A binder that meets a site of mixed acidic, basic and aromatic side chains must pay for the water it displaces, by finding partners for charges and fitting closely against nonpolar surface. Here the target was a thioesterase domain-containing protein from Micromonosporaceae, and the binder was a nanobody. Every structure described, and every gain or loss in binding, was estimated by computation rather than measured.

Target sequence: MDANRGPNRPVSHFAETDYCYGTGALAMRVDRVDWTRPIQRDGENWYEVEGVEVTPDGREIGRRQALVRGRRLSALQRNTRS

Starting nanobody: QVQLVESGGGLVQAGGSLRLSCAASGSSSSIHAMGWYRQAPGKQRELVATINKGGKRSYADSVKGRFTISRDNAKNTVYLQMNSLKPEDTAVYYCRHNIPGDNDRYGYWGQGTQVTVSS

The predicted pose of the binder on its target:
């Protein structure tokens, strides 16, 4: 039923402009962020993330990757340090 | 094994043009969503242009109006047309795909193609 990887982890929502290669908003539970390989764009760092894409009501669609604007990931960076 | 092969780089004078190509070798995957990246010595790799599966394009501010990304589905190839080139465009250029839901999930960085813009 629930995933073991943070049962309280919220679904992250990224606007189309906050991630690359997709169409429309992206909802996913982020499992990993590659903090070691920032990609520069317009003065900002963007990071590759991996996780499970979900429907708006939280049903799992499948695993995917995305390149996401770093400031949309700030809470996840704090969690990986804990 | 699917490899992305960048080509079309070279030495060009400021104000000139180049067209870069990115083609999949092995032909087992369709090129749908693609990004062009560049990296100059001592700098972070920069995302320059993207085209998503639906054909919508985006560009870094530094290249808007000068660069155009396009896709030729029949040839399974993505292009970057670079006009009005400046010395600060000098870099190795890479293409990368993102194919969700496959074991090739993190993509493969190719060798890139060198673009050198002289003043």
């Amino acid at each position: 039923m629930d995933a073991n990887r943070g049962p309280n982890r919220p679904v992250s929502h990224f606007a189309e402009t906050d991630y690359c290669y997709g169409t429309g908003a992206l909802a996913m539970r982020v499992d990993r962020v590659d903090w070691t390989r920032p990609i520069q764009r317009d003065g900002e760092n963007w990071y590759e993330v991996e996780g499970v894409e979900v429907t708006p009501d939280g049903r799992e669609i499948g695993r995917r990757q995305a390149l996401v604007r770093g400031r949309r990931l700030s809470a996840l960076q704090r969690n990986t340090r804990s | 094994q699917v490899q992305l092969v960048e080509s079309g780089g070279g030495l060009v004078q400021a104000g000139g043009s180049l067209r870069l190509s990115c083609a999949a070798s092995g032909s087992s995957s369709s090129i749908h969503a693609m990004g062009w990246y560049r990296q100059a010595p001592g700098k972070q790799r920069e995302l320059v242009a993207t085209i998503n599966k639906g054909g919508k394009r985006s560009y870094a501010d530094s290249v808007k109006g000068r660069f155009t990304i396009s896709r030729d589905n029949a040839k399974n190839t993505v292009y970057l047309q670079m006009n009005s080139l400046k010395p600060e465009d000098t870099a190795v250029y890479y293409c990368r795909h993102n194919i969700p839901g496959d074991n090739d999930r993190y993509g493969y960085w190719g060798q890139g193609t060198q673009v050198t813009v002289s003043s």

Numbering is sequential along each chain and follows no antibody scheme. At the start, the binder's three CDR loops and framework Tyr37 surrounded target Tyr21, while framework residues 44 to 47 lay along target residues 39 to 41. Binder Lys56 and Arg96 formed salt bridges with target Glu16 and Glu48, respectively.

The first variant, S58F+N98F, replaced a serine hydrogen-bonded to target Arg41 and an asparagine resting against target Tyr21. Predicted binding was greatly reduced. No reliable binding arrangement emerged, so any explanation is tentative, but phenylalanine cannot supply serine's hydroxyl.

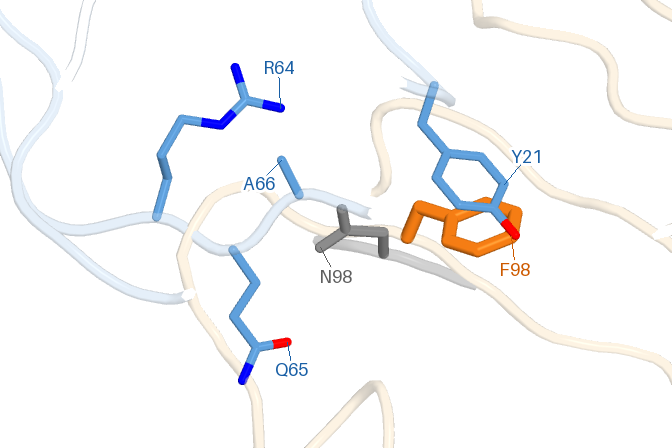
N98F is overlaid on the earlier pose near target Tyr21 and Gln65, with the old side chain gray, the new one orange and target residues blue. In every panel, a dashed line is a polar contact in that particular model; the discussion ignores those that don't recur across predictions.

In A33I+R96Q, the alanine had touched target Tyr21 and the arginine had paired with target Glu48. This was a far poorer predicted binder, with no dependable pose. Neutral glutamine cannot form a salt bridge, and isoleucine may have crowded the tyrosine.

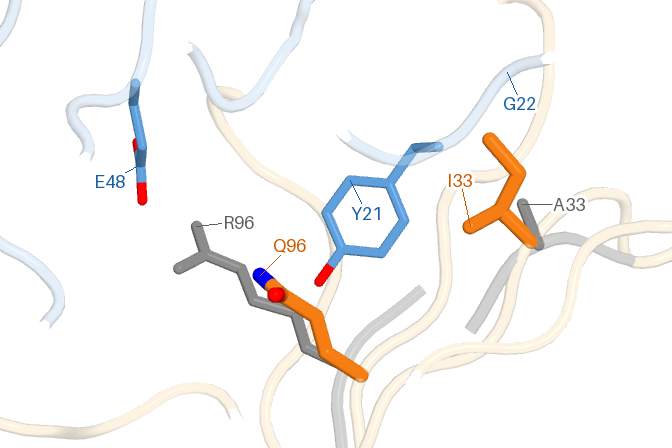
A33I and R96Q are shown with target Tyr21, Gly22 and Glu48.

I31L+T50F+N103F changed a CDR2 threonine that met target Tyr21, plus CDR1 and CDR3 residues without steady contacts. Predicted binding improved, and this became the best design so far. Binder Phe50 lay against target Cys20, Tyr21 and Arg41, and binder Phe103 against target Glu50, Arg64 and Gln65. Leu31 stayed off the target. The rings probably helped by covering more surface, since even charged side chains have nonpolar stems.

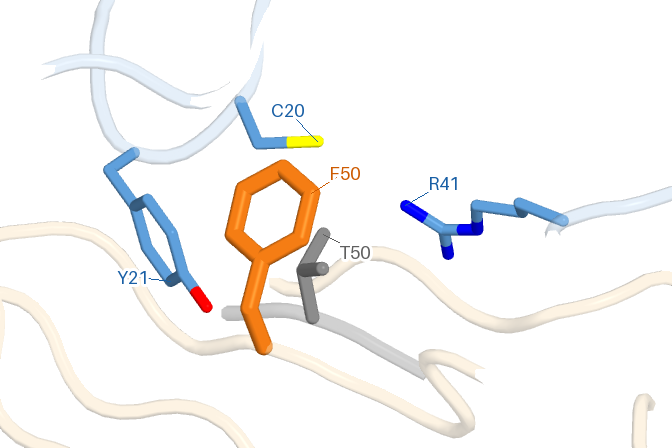
T50F is shown with target Cys20, Tyr21 and Arg41.

On that background, A33T+S58D+N98E altered two neighbors of target Tyr21 and the serine bonded to target Arg41. Predicted binding fell sharply. Binder Thr33 still met Tyr21, Asp58 formed a salt bridge with Arg41, and Glu98 hydrogen-bonded to the backbone of target Gln65. However, binder Phe50 lost Arg41 and binder Leu47 lost target Cys20, suggesting that the new polar bonds did not repay disturbed packing.

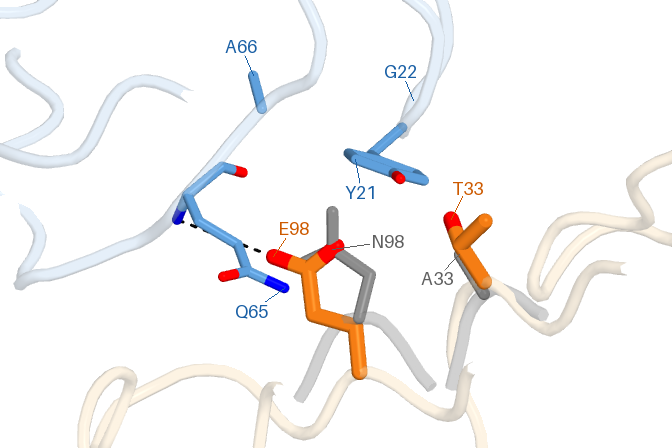
A33T and N98E are shown with target Tyr21, Gly22, Gln65 and Ala66.

Y59R+Y106H replaced a tyrosine whose backbone bonded to target Arg41 and another that lay against target Asp34, Arg37 and Glu48. The result was a much poorer predicted binder that could not be placed reliably. Added positive charge near Arg41, or the smaller ring at binder position 106, may have been responsible.

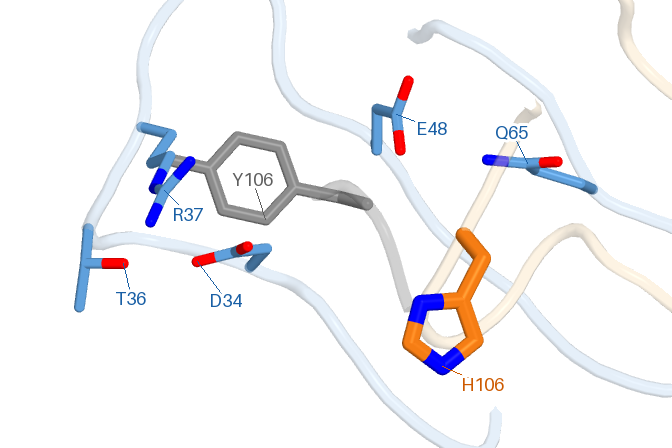
Y106H is overlaid on the earlier pose near target Asp34, Arg37 and Glu48.

S58M+D104E+Y106N changed the same CDR3 tyrosine, the serine bonded to target Arg41, and an aspartate without a steady partner. Predicted binding was greatly reduced, and the pose was uncertain. Losing both a hydroxyl bond and an aromatic surface is a plausible cause.

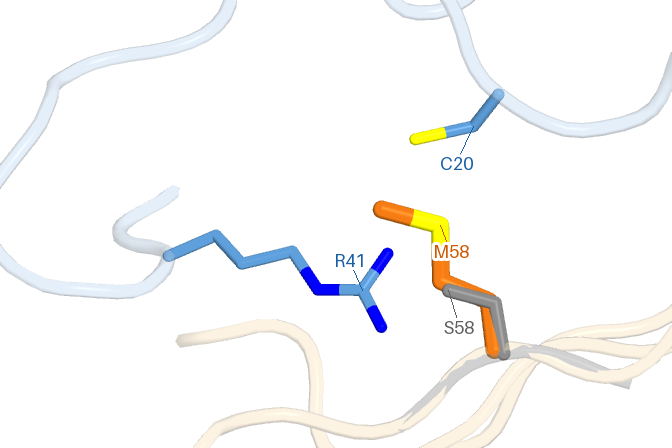
S58M is overlaid on the earlier pose near target Cys20 and Arg41.

Next came Y59F+N98H, at the tyrosine with a backbone bond to target Arg41 and the asparagine beside target Tyr21. This was a better predicted binder, and both substitutions were carried forward. Binder Phe59 kept the bond, which needs no side-chain hydroxyl, while His98 reached target Gln65 as well as Tyr21. A compact polar ring may suit the space between those two residues.

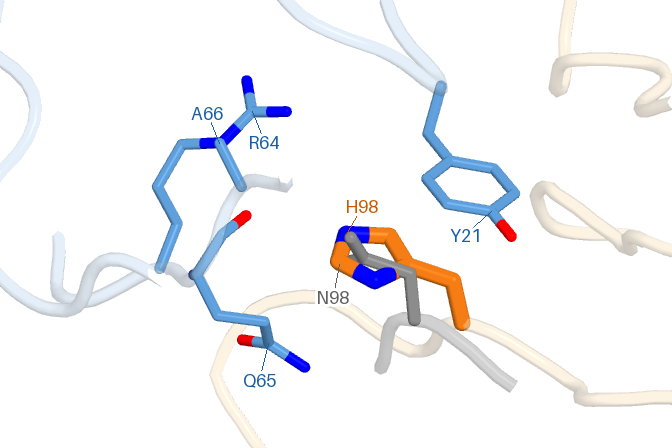
N98H is shown with target Tyr21, Arg64, Gln65 and Ala66.

S58F+R96N removed the side chains that bonded to target Arg41 and Glu48, respectively. Predicted binding dropped steeply. No trustworthy pose remained, perhaps because two separate polar anchors went at once.

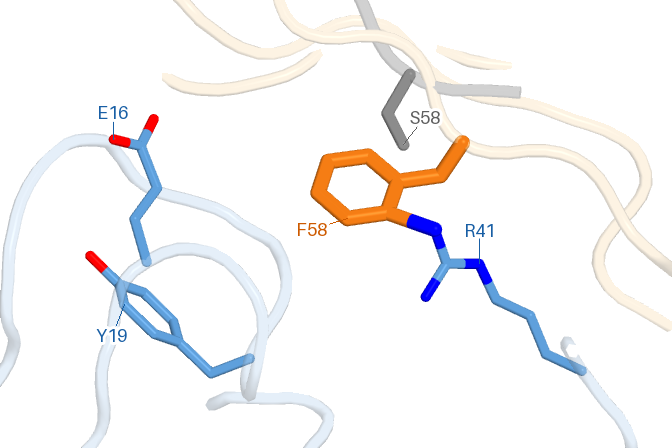
S58F is shown with target Glu16, Tyr19 and Arg41.

In M34V+N52S+Y106D, the methionine had grazed target Tyr21, the asparagine had touched Tyr21 and hydrogen-bonded to target Thr23, and the tyrosine had covered target Glu48 and Gln65. Predicted binding was reduced. Binder Val34 remained peripheral, Ser52 had no steady contact, and Asp106 made only a backbone bond to target Arg37. The shorter side chains at 52 and 106 probably gave up useful contact.

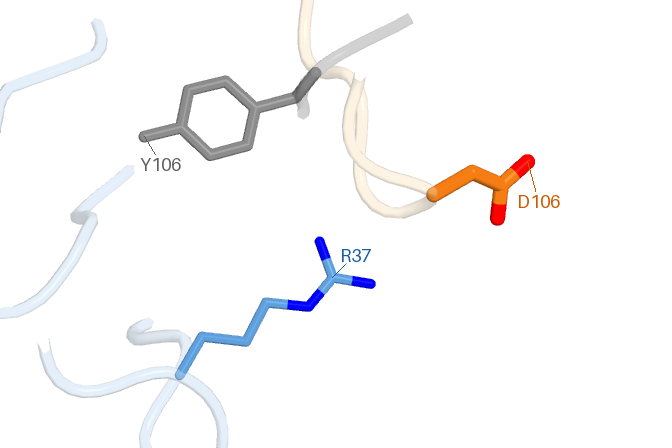
Y106D is shown with target Arg37, the old binder overlaid on the new pose.

F50P+F103M replaced the ring against target Cys20, Tyr21 and Arg41 and the ring against target Glu50 and residues 63 to 65. This variant was a poorer predicted binder. Binder Pro50 missed Cys20, Met103 only brushed Glu50, and binder residues 58 and 59 lost their backbone bonds to Arg41. Nonpolar character alone apparently did not replace a broad, flat ring.

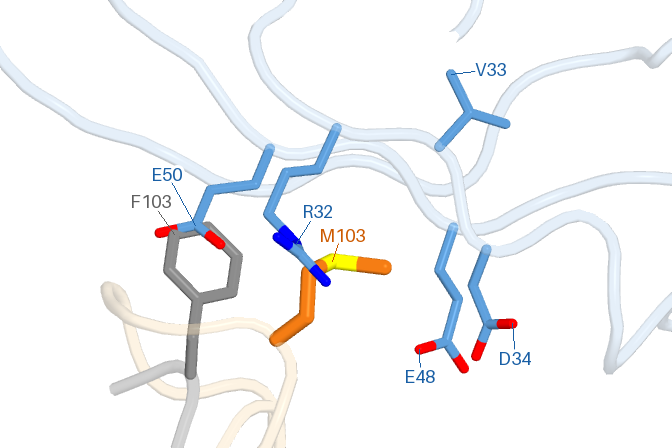
F103M is shown near target Asp34, Glu48 and Glu50, the old binder overlaid on the new pose.

N52Q+H98M changed the asparagine contacting target Tyr21 and Thr23 and the histidine between target Tyr21 and Gln65. Predicted binding was reduced. Binder Gln52 kept its partners and added a bond to the backbone of target Gly22, but Met98 lost Gln65 and binder Ser58 lost its backbone bond to target Arg41. Those losses may have outweighed the gain.

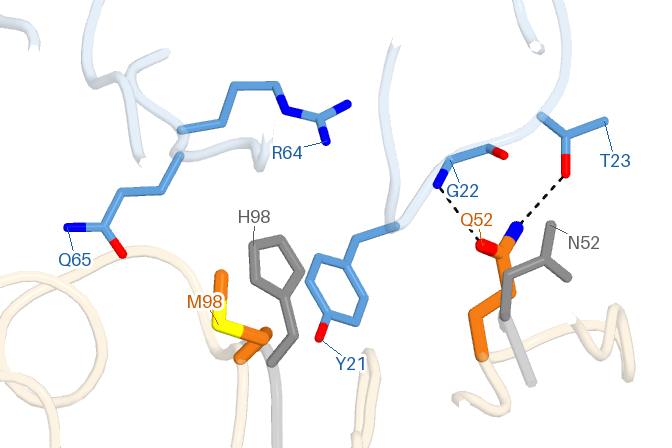
N52Q and H98M are shown with target Tyr21, Gly22, Thr23 and Gln65.

K56S+F103Q took away the lysine paired with target Glu16 and the ring against target Glu50 and residues 63 to 65. A far poorer predicted binder resulted. Neither new residue held a steady contact and the nanobody shifted, suggesting that the old side chains had helped fix its orientation.

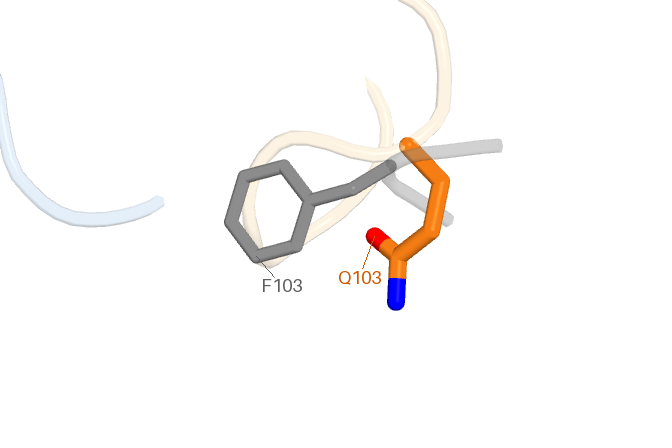
F103Q is shown with the old binder overlaid on the new pose and no target residue near enough to draw.

M34V+G101R changed the methionine at the edge of target Tyr21 and a CDR3 glycine that skimmed target residues 63 to 65. Predicted binding improved, making this the best design so far. Binder Arg101 formed a salt bridge with target Glu53 and a hydrogen bond to the backbone of target Arg63, while binder Asn52 and Lys56 gained bonds to the target backbone at Tyr21 and Gly22. Val34 still hardly met the target, so arginine is the likelier contributor, although it was never tested alone.

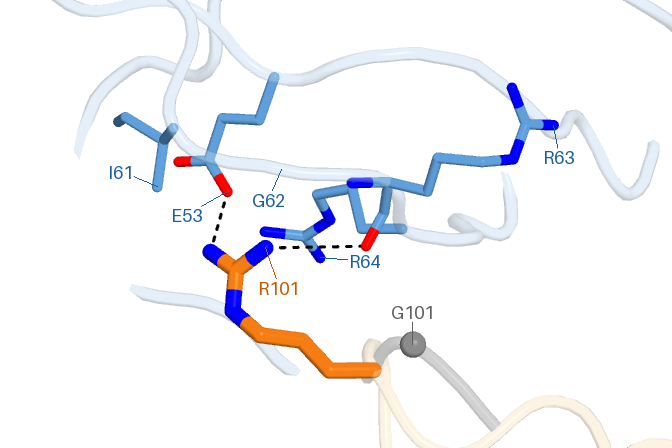
G101R is shown with target Glu53, Arg63 and Arg64.

H98N+F103N restored two starting residues, replacing the rings that shared target Gln65 and also touched target Tyr21 and Arg64, respectively. Predicted binding was reduced. Binder Asn98 kept only Tyr21, Asn103 had no steady partner, and binder Ile99 lost its backbone bond to Gln65. The rings may together have held CDR3 against this strand.

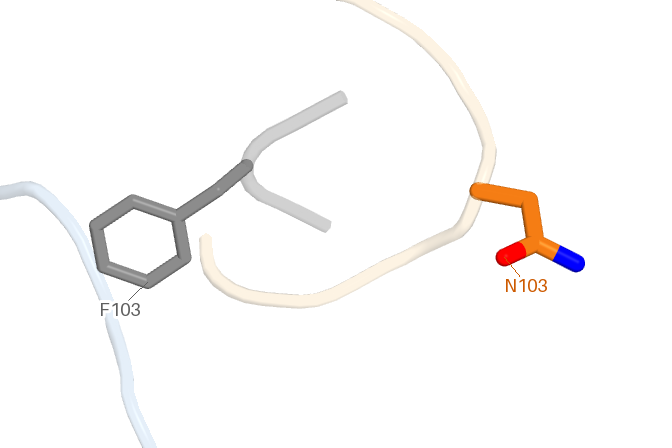
F103N is shown with the old binder overlaid on the new pose and no target residue within drawing range.

S58Q+F103K replaced the serine bonded to target Arg41 and the phenylalanine beside target Arg63 and Arg64. This was a much poorer predicted binder, lacking a credible pose. Glutamine may have been too long, and lysine may have been repelled by the arginines.

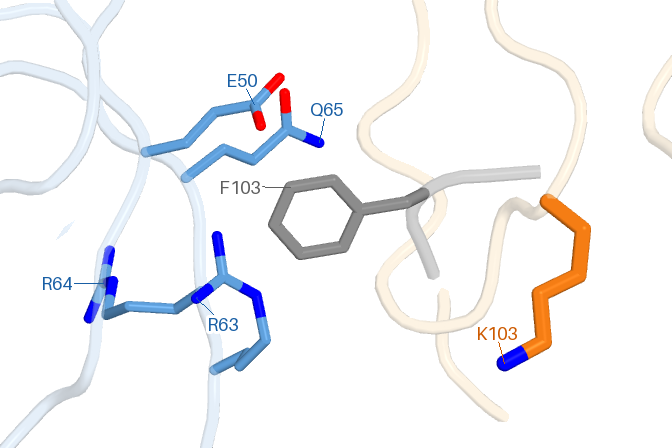
F103K is overlaid on the earlier pose near target Glu50, Arg63, Arg64 and Gln65.

S58T+R96Y altered the binder's partners for target Arg41 and Glu48. Predicted binding was greatly reduced. Binder Tyr96 rested on target Tyr21 with no salt bridge to Glu48, and Thr58 scarcely reached Arg41, which also lost contacts with binder Leu47 and Phe50. Even threonine's extra methyl may have disturbed this pocket, though its effect cannot be separated from the lost charge.

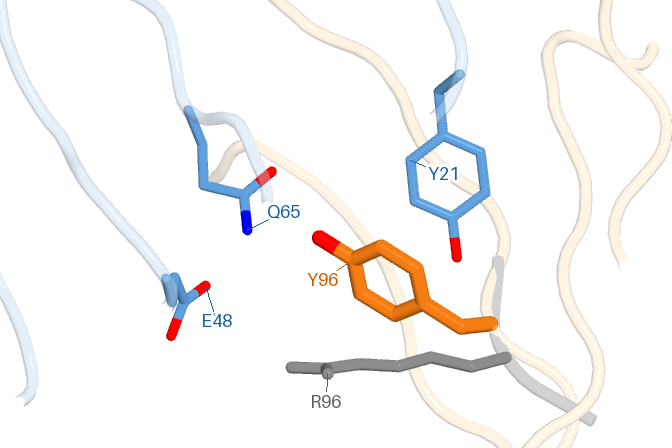
R96Y is shown with target Tyr21, Glu48 and Gln65.

The best design overall carried I31L+M34V+T50F+Y59F+N98H+G101R+N103F. It was a far better predicted binder than the starting nanobody, and its interface was modelled with confidence.

Final sequence: QVQLVESGGGLVQAGGSLRLSCAASGSSSSLHAVGWYRQAPGKQRELVAFINKGGKRSFADSVKGRFTISRDNAKNTVYLQMNSLKPEDTAVYYCRHHIPRDFDRYGYWGQGTQVTVSS

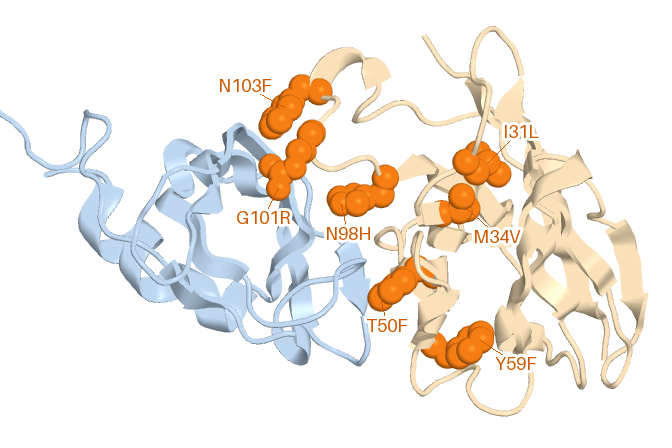
The final complex is shown with the target pale blue, the binder pale orange and the substituted side chains as orange spheres.

For this target, the predictions favor rings at three binder positions: Phe50 against target Cys20, Tyr21 and Arg41, His98 between target Tyr21 and Gln65, and Phe103 along target residues 63 to 65. They also favor positive side chains at binder positions 56, 96 and 101, facing target Glu16, Glu48 and Glu53. Binder Ala33, Asn52 and Tyr106 appear worth keeping, while the framework contacts along target residues 39 to 42 were never directly varied.

The predictions argue most strongly against replacing binder Ser58, the small hydrogen-bond partner of target Arg41, or binder Arg96. Every variant that changed either was a far poorer predicted binder, although each included other substitutions. They also discourage trading rings for flexible or small polar side chains, and adding polar bonds at the cost of existing packing.